# Design review: a minibinder against Internalin-A

The starting design is a 65-residue minibinder that has no reliably predicted position on its target, a protein annotated as Internalin-A from Gammaproteobacteria.

Starting design: MRRRRRLLEASVTVFDKDGNEYSRVAVLEVEENQSPFDLAIILPRRPSRDIDFVGYRVRIKFIDQ

Target: MDKFEIRDDENGVGKVLILKGSWSDHVLNYMLSNNIKALRLANSLGFKERDISFISKLTFLKSLEIYVWDATGLKSIESLPQLEVLGLQCKSQQKIDFFELFRFEGFFSYLV

All structures here are computed, so every effect on binding is a prediction rather than a measurement.

## 1. D38Q and R46L

With D38Q and R46L, both in the binder's helix, predicted affinity rises. The binder now takes a defined position, with Gln38 against target Glu78, while Leu46 has no stable partner. Removing a negative charge near a glutamate may relieve repulsion, though the two mutations are not tested separately. This becomes the working design.

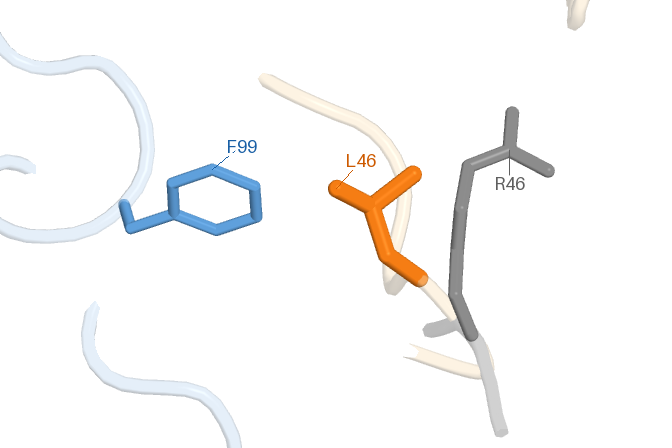
R46L near target Phe99, with the old binder overlaid on the new pose, the old side chain gray, the new one orange and target residues blue. Dashes in these pictures mark polar contacts in a single prediction; only those that persist from model to model count as bonds in the text.

## 2. R24N and Q38M

The design carrying R24N and Q38M ranks worse and is set aside. In the binder's second strand, Arg24 has no lasting contact, and Asn24 only grazes target Tyr110 and Leu111. In the helix, Met38 trades glutamine's contact with target Glu78 for a faint one with Phe104. The binder shifts, and its Phe37 leaves target Glu84. A polar amide may suit the glutamate better than methionine does.

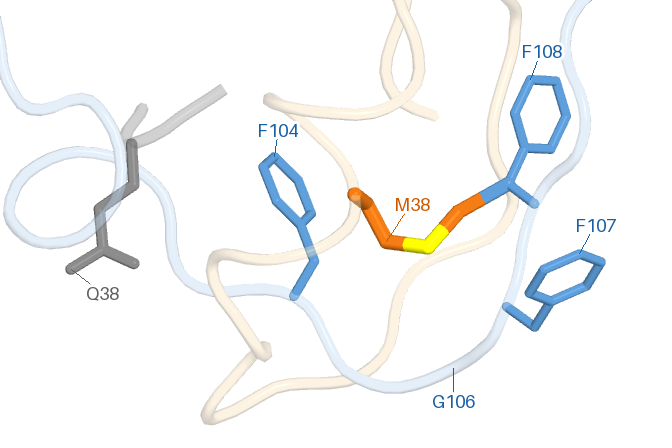
Q38M with target Phe104, Phe107 and Phe108, the old binder overlaid on the new pose.

## 3. L28F and I51V

L28F and I51V come out behind in the prediction, and neither is kept. On the binder's second strand, Phe28 reaches target Phe108 where leucine has no regular partner. Shortening loop residue Ile51 removes its light touch on target Phe99. The binder also moves, parting its Phe37 from target Glu84, so the new aromatic contact may come at the expense of the wider fit.

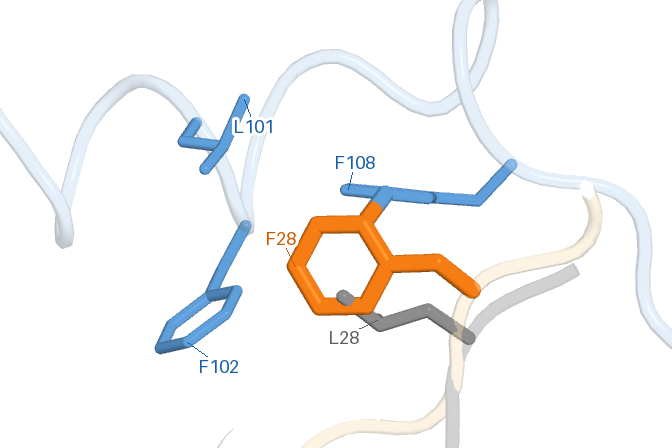
L28F with target Leu101, Phe102 and Phe108, the old binder overlaid on the new pose.

## 4. L46H and F62T

Together, L46H and F62T are predicted to impair binding. In the working design, Phe62 on the third strand lies against target Glu84 and shares a backbone hydrogen bond with it, while helix residue Leu46 has no consistent contact. The mutant cannot be placed reliably and is dropped. Threonine could still make the backbone bond, so lost hydrophobic bulk at either position is a plausible cause.

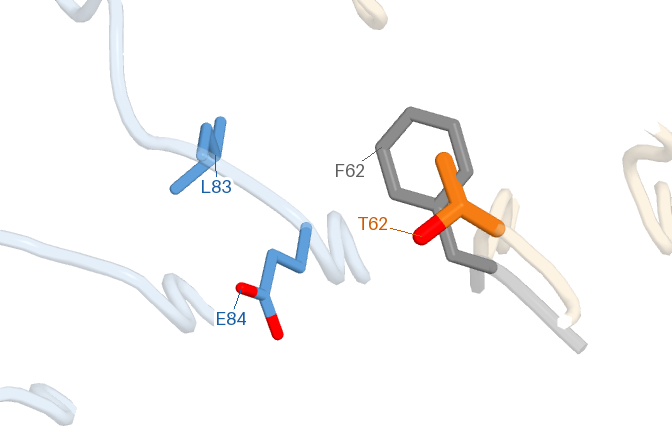
F62T beside target Leu83 and Glu84.

## 5. I42M and I60R

Predicted affinity falls sharply with I42M and I60R. Before the change, Ile60 in the binder's third strand pairs its backbone with target Leu86, and Ile42 in the helix makes no lasting contact. Afterward the binder's position is uncertain. A long, charged arginine probably fits poorly beside the target leucine, although I42M may contribute. Both isoleucines stay.

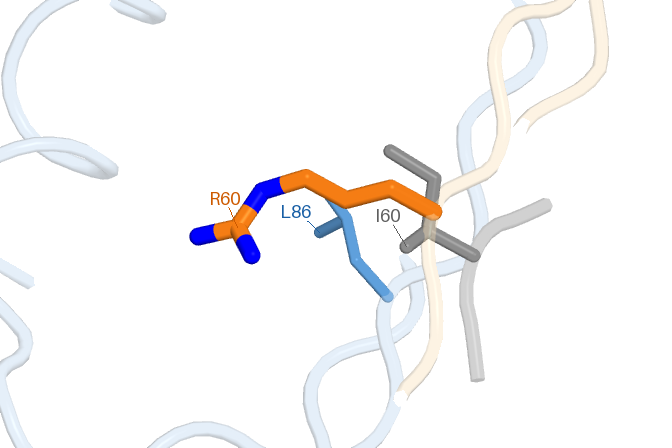
I60R beside target Leu86, the variant overlaid on the earlier design's pose.

## 6. R49L and K61N

R49L and K61N make the design less likely to bind, by the model, and are discarded. Binder Lys61, on the third strand, rests against target Val85, whereas loop residue Arg49 has no settled partner. The mutant has no dependable pose. Asparagine lacks lysine's long hydrocarbon stem and may cover the valine less well.

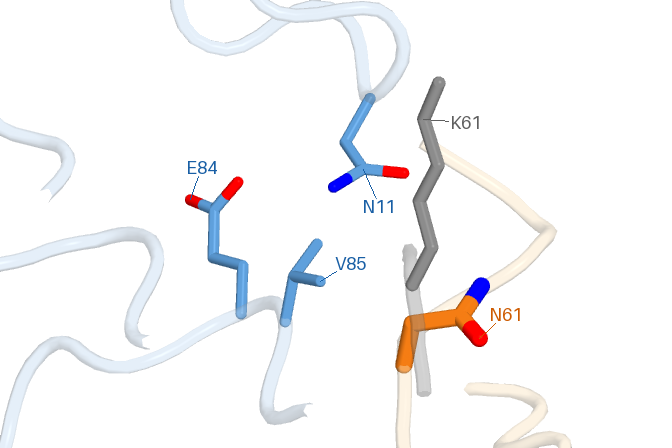
K61N with target Asn11, Glu84 and Val85.

## 7. R59T and I60V

The third-strand pair R59T and I60V ranks worse, leaving the working design unchanged. Binder Arg59 makes a hydrogen bond to target Asn11 and a salt bridge with Glu65, and binder Ile60 bonds to the backbone of target Leu86. With both side chains shortened, no clear pose emerges. Threonine may be too short to reach across the target's sheet, but this design cannot assign the loss to either mutation.

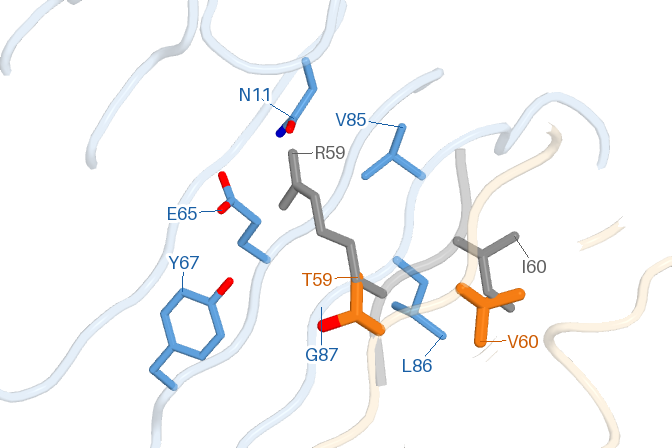
R59T and I60V with target Asn11, Glu65 and Leu86.

## 8. R59M and K61R

With R59M and K61R in the third strand, predicted affinity rises sharply, and both enter the working design. Binder Met59 gives up arginine's hydrogen bond to target Asn11 and salt bridge with Glu65, and instead lies against Glu65 and Gly87. Binder Arg61 keeps lysine's contact with target Val85.

The binder also repositions. Its Pro36 meets target Leu86, and its Phe37 moves from target Leu83, Glu84 and Leu86 to the helical Leu74 and Lys75. Flexible, nonpolar methionine may fill the space over the target glycine and encourage this seating, though the credit belongs to the pair.

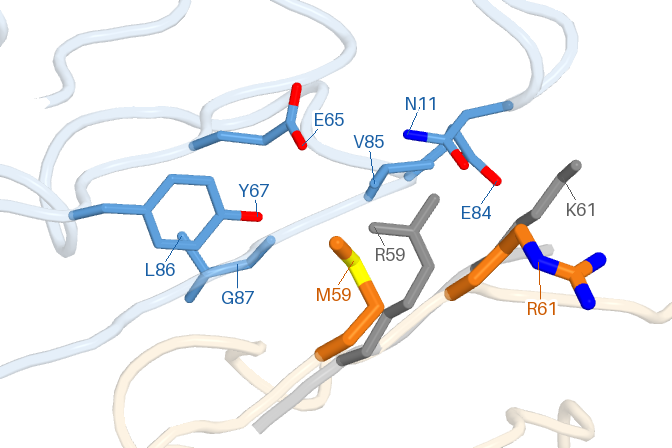
R59M and K61R with target Asn11, Glu65, Val85 and Gly87.

## 9. R6Y and R24V

R6Y and R24V come out far behind in the prediction. Arg6, on the binder's first strand, forms a salt bridge with target Glu84, and binder Arg24 now donates a hydrogen bond to the backbone of target Val112. Tyrosine lacks the charge, and valine's side chain cannot donate that bond, which may explain why the mutant has no reliable placement. Both arginines remain.

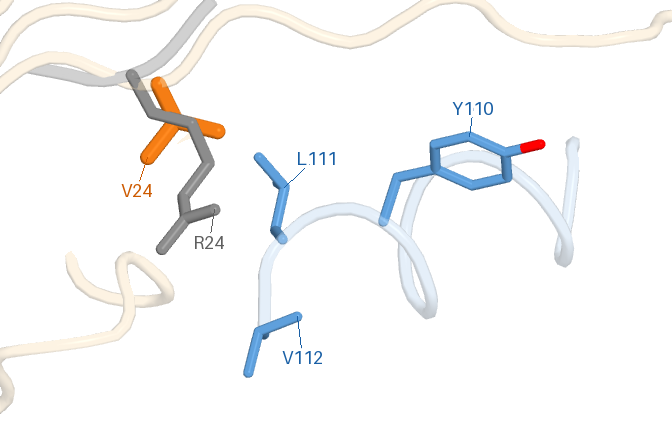
R24V near target Tyr110, Leu111 and Val112.

## 10. R24H and M59Y

Combining R24H with M59Y is predicted to impair binding, so neither carries forward. Binder His24 loses the bond to target Val112, and binder Tyr59 contacts target Val85 in place of Glu65 and Gly87. The pose shifts, bringing binder Tyr56 against target Cys90. A rigid ring may not fit where methionine does, though the lost hydrogen bond could also matter.

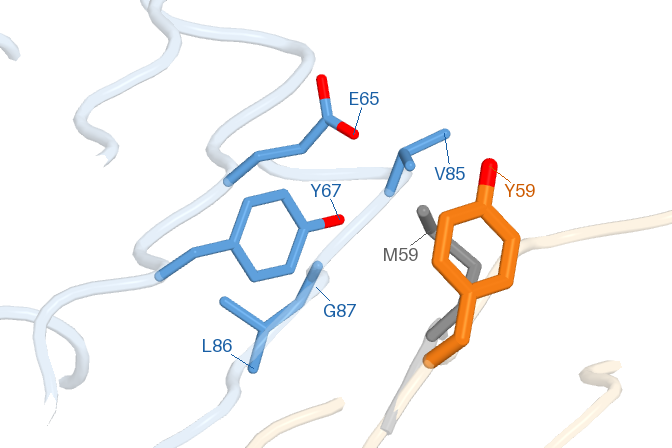
M59Y with target Glu65, Val85 and Gly87.

## 11. Q38Y and Y56M

The design with Q38Y and Y56M ranks far worse and is dropped. In the working design, Gln38 hydrogen-bonds to target Glu78, while third-strand Tyr56 pairs with the backbone of target Cys90 and leans on Ser92. The mutant's pose is unresolved. Changing side-chain shape in both helix and strand may disturb two parts of the interface at once.

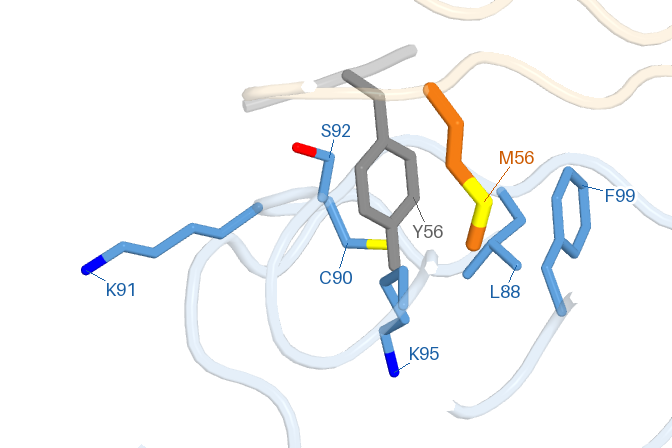
Y56M with target Cys90, Lys91 and Ser92.

## 12. V54I and R61L

V54I and R61L leave the design much less likely to bind, by the model. Binder Val54 touches target Trp69 and pairs with the backbone of Ser92, while binder Arg61, farther along the third strand, covers target Val85. No trustworthy pose remains to explain so large a loss. Added bulk at 54 or branching at 61 may fit poorly, and neither is kept.

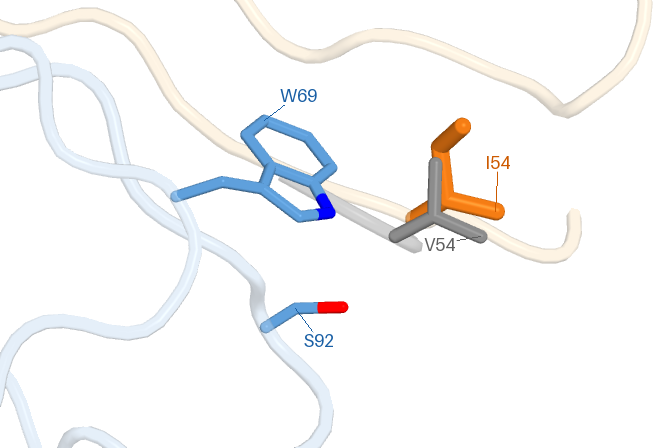
V54I beside target Trp69 and Ser92.

## 13. G55F and F62K

For G55F with F62K, predicted affinity falls steeply, and the working design stands. Gly55 in the binder's third strand skims target Trp69, Cys90, Lys91 and Ser92, so a phenyl ring could crowd that spot. Lysine at 62 removes the ring that rests on target Glu84, and its complementary charge does not rescue the pair. The mutant's placement is doubtful, leaving the cause open.

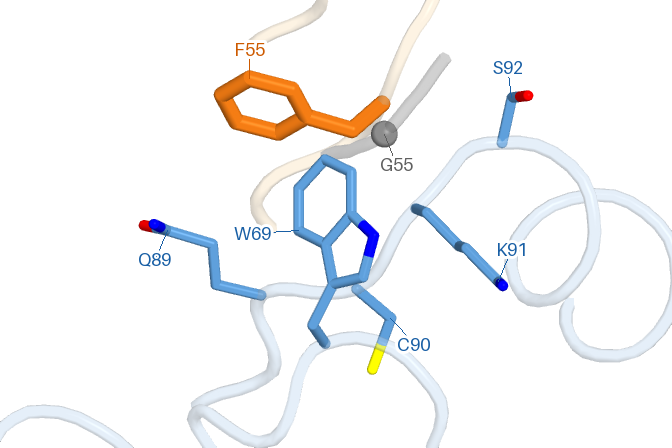
G55F with target Trp69, Cys90, Lys91 and Ser92.

## 14. R6G and L28I

R6G and L28I rank far worse and are set aside. Glycine removes the binder side chain that forms a salt bridge with target Glu84, and it may loosen the first strand. Binder Leu28 now sits against target Phe107, a fit that isoleucine's different branching could upset. The mutant has no clear pose. Both designs lacking Arg6 fare badly, suggesting that it matters, though each has a second mutation.

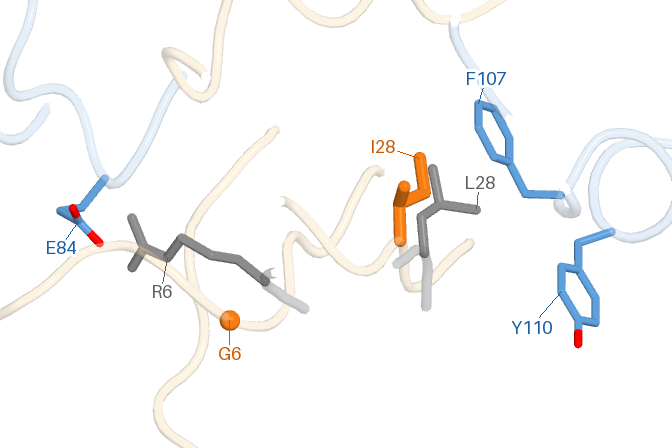
L28I and R6G with target Glu84, Phe107 and Tyr110, the variant overlaid on the earlier design's pose.

## 15. P36L and I60V

P36L and I60V are predicted to improve binding, and both join the working design. In the binder's helix, Pro36 contacts only target Leu86, whereas Leu36 spreads across Leu83, Glu84, Val85 and Leu86. Binder Val60 retains the backbone bond to target Leu86 and now also nestles against it. Fuller hydrophobic packing is the likely benefit. Valine is evidently acceptable here, which points toward R59T as the liability in design 7, although the background differs.

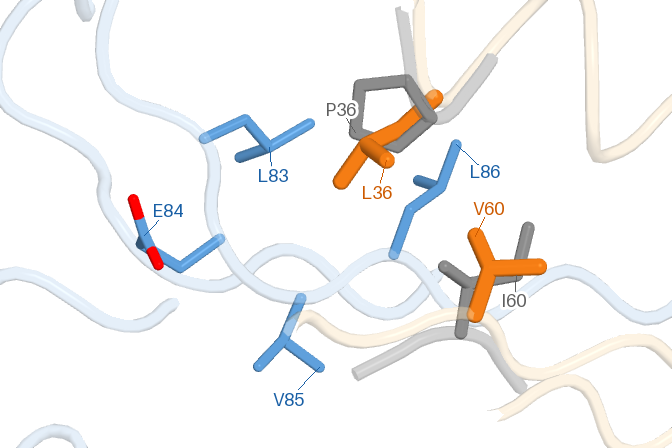
P36L and I60V with target Leu83, Glu84, Val85 and Leu86.

## 16. F37Y and I41M

The helix mutations F37Y and I41M leave predicted affinity about level and are not adopted. Binder Tyr37 keeps phenylalanine's contacts with target Leu74, Lys75, Ile77 and Glu78 but loses Leu88. Binder Met41 brushes target Leu88 and Ile96, where isoleucine has no lasting contact, and binder Tyr56 gains target Lys91. These gains and losses may simply cancel.

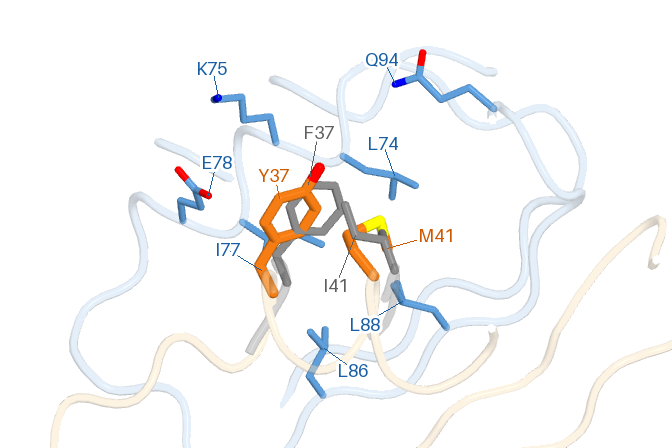
F37Y and I41M with target Leu74, Lys75, Ile77, Glu78 and Leu88.

## 17. S35N and G55S

S35N and G55S come out behind in the prediction and are not kept. In a binder loop, Asn35 adds a hydrogen bond to the backbone of target Glu78, where serine has no stable partner. Binder Ser55 presses on target Trp69, replacing glycine's light contacts with Trp69 and Cys90 through Ser92. The added contacts do not explain the decline, though both designs that replace Gly55 rank worse.

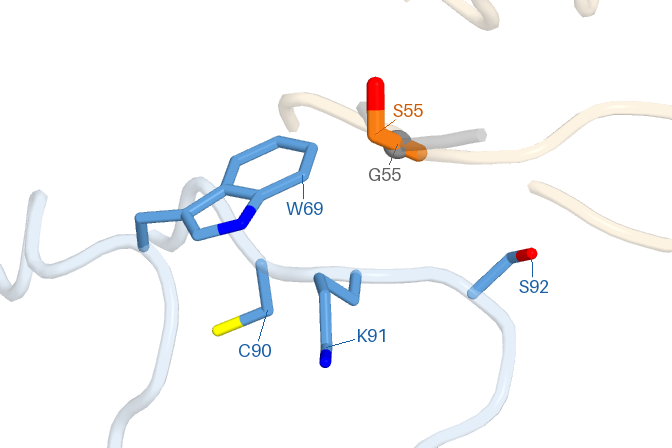
G55S with target Trp69, Cys90, Lys91 and Ser92.

## What this target wants from a binder

Design 15 is the best overall. It carries P36L, D38Q, R46L, R59M, I60V and K61R, ranks far better than the start, and has a confidently predicted interface.

Final design: MRRRRRLLEASVTVFDKDGNEYSRVAVLEVEENQSLFQLAIILPRLPSRDIDFVGYRVMVRFIDQ

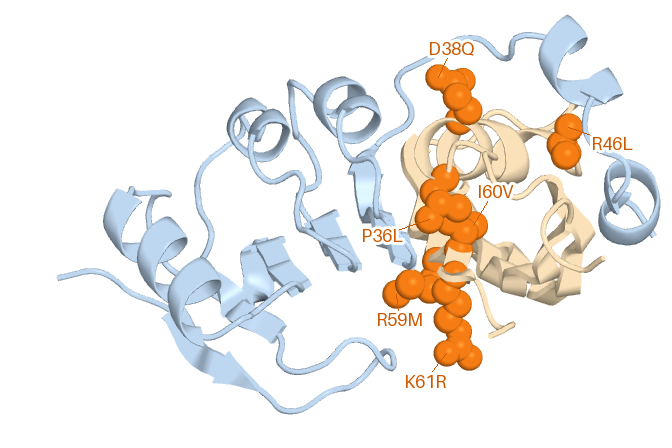
The whole final complex, with the target pale blue, the binder pale orange and side chains that differ from the start as orange spheres.

The predictions favor a binder that extends the target's sheet. Binder Val54, Tyr56, Val58, Val60 and Phe62 form backbone hydrogen bonds with target Ser92, Cys90, Leu88, Leu86 and Glu84, respectively. The favored pattern has compact hydrophobic side chains at 54, 58 and 60 and aromatic ones at 56 and 62. Between them, long, flexible side chains reach across: Arg57 to target Gln89, Met59 to target Glu65 and Gly87, and Arg61 to target Val85.

The binder's helix supplies a second, largely hydrophobic surface. Leu36 covers the target's strand edge, Phe37 sits between the target's Leu74–Glu78 stretch and Leu88, and neutral Gln38 hydrogen-bonds to target Glu78. Binder Leu39 and Ile42 meet target Phe104, while binder Ala40, Arg45 and Leu46 meet target Leu88, Ile96 and Leu101, respectively. From the other strands, Arg6 provides a positive charge for target Glu84, Phe15 rests on target Trp69, and Arg24 lies against target Tyr110.

The predictions disfavor designs that put a charge at binder position 60, threonine or tyrosine at 59, or a shorter side chain at 61, as well as those that replace Arg6, Arg24, Leu28, Gln38, Gly55 or Phe62. Every design changes two residues, so these preferences for single positions remain inferences.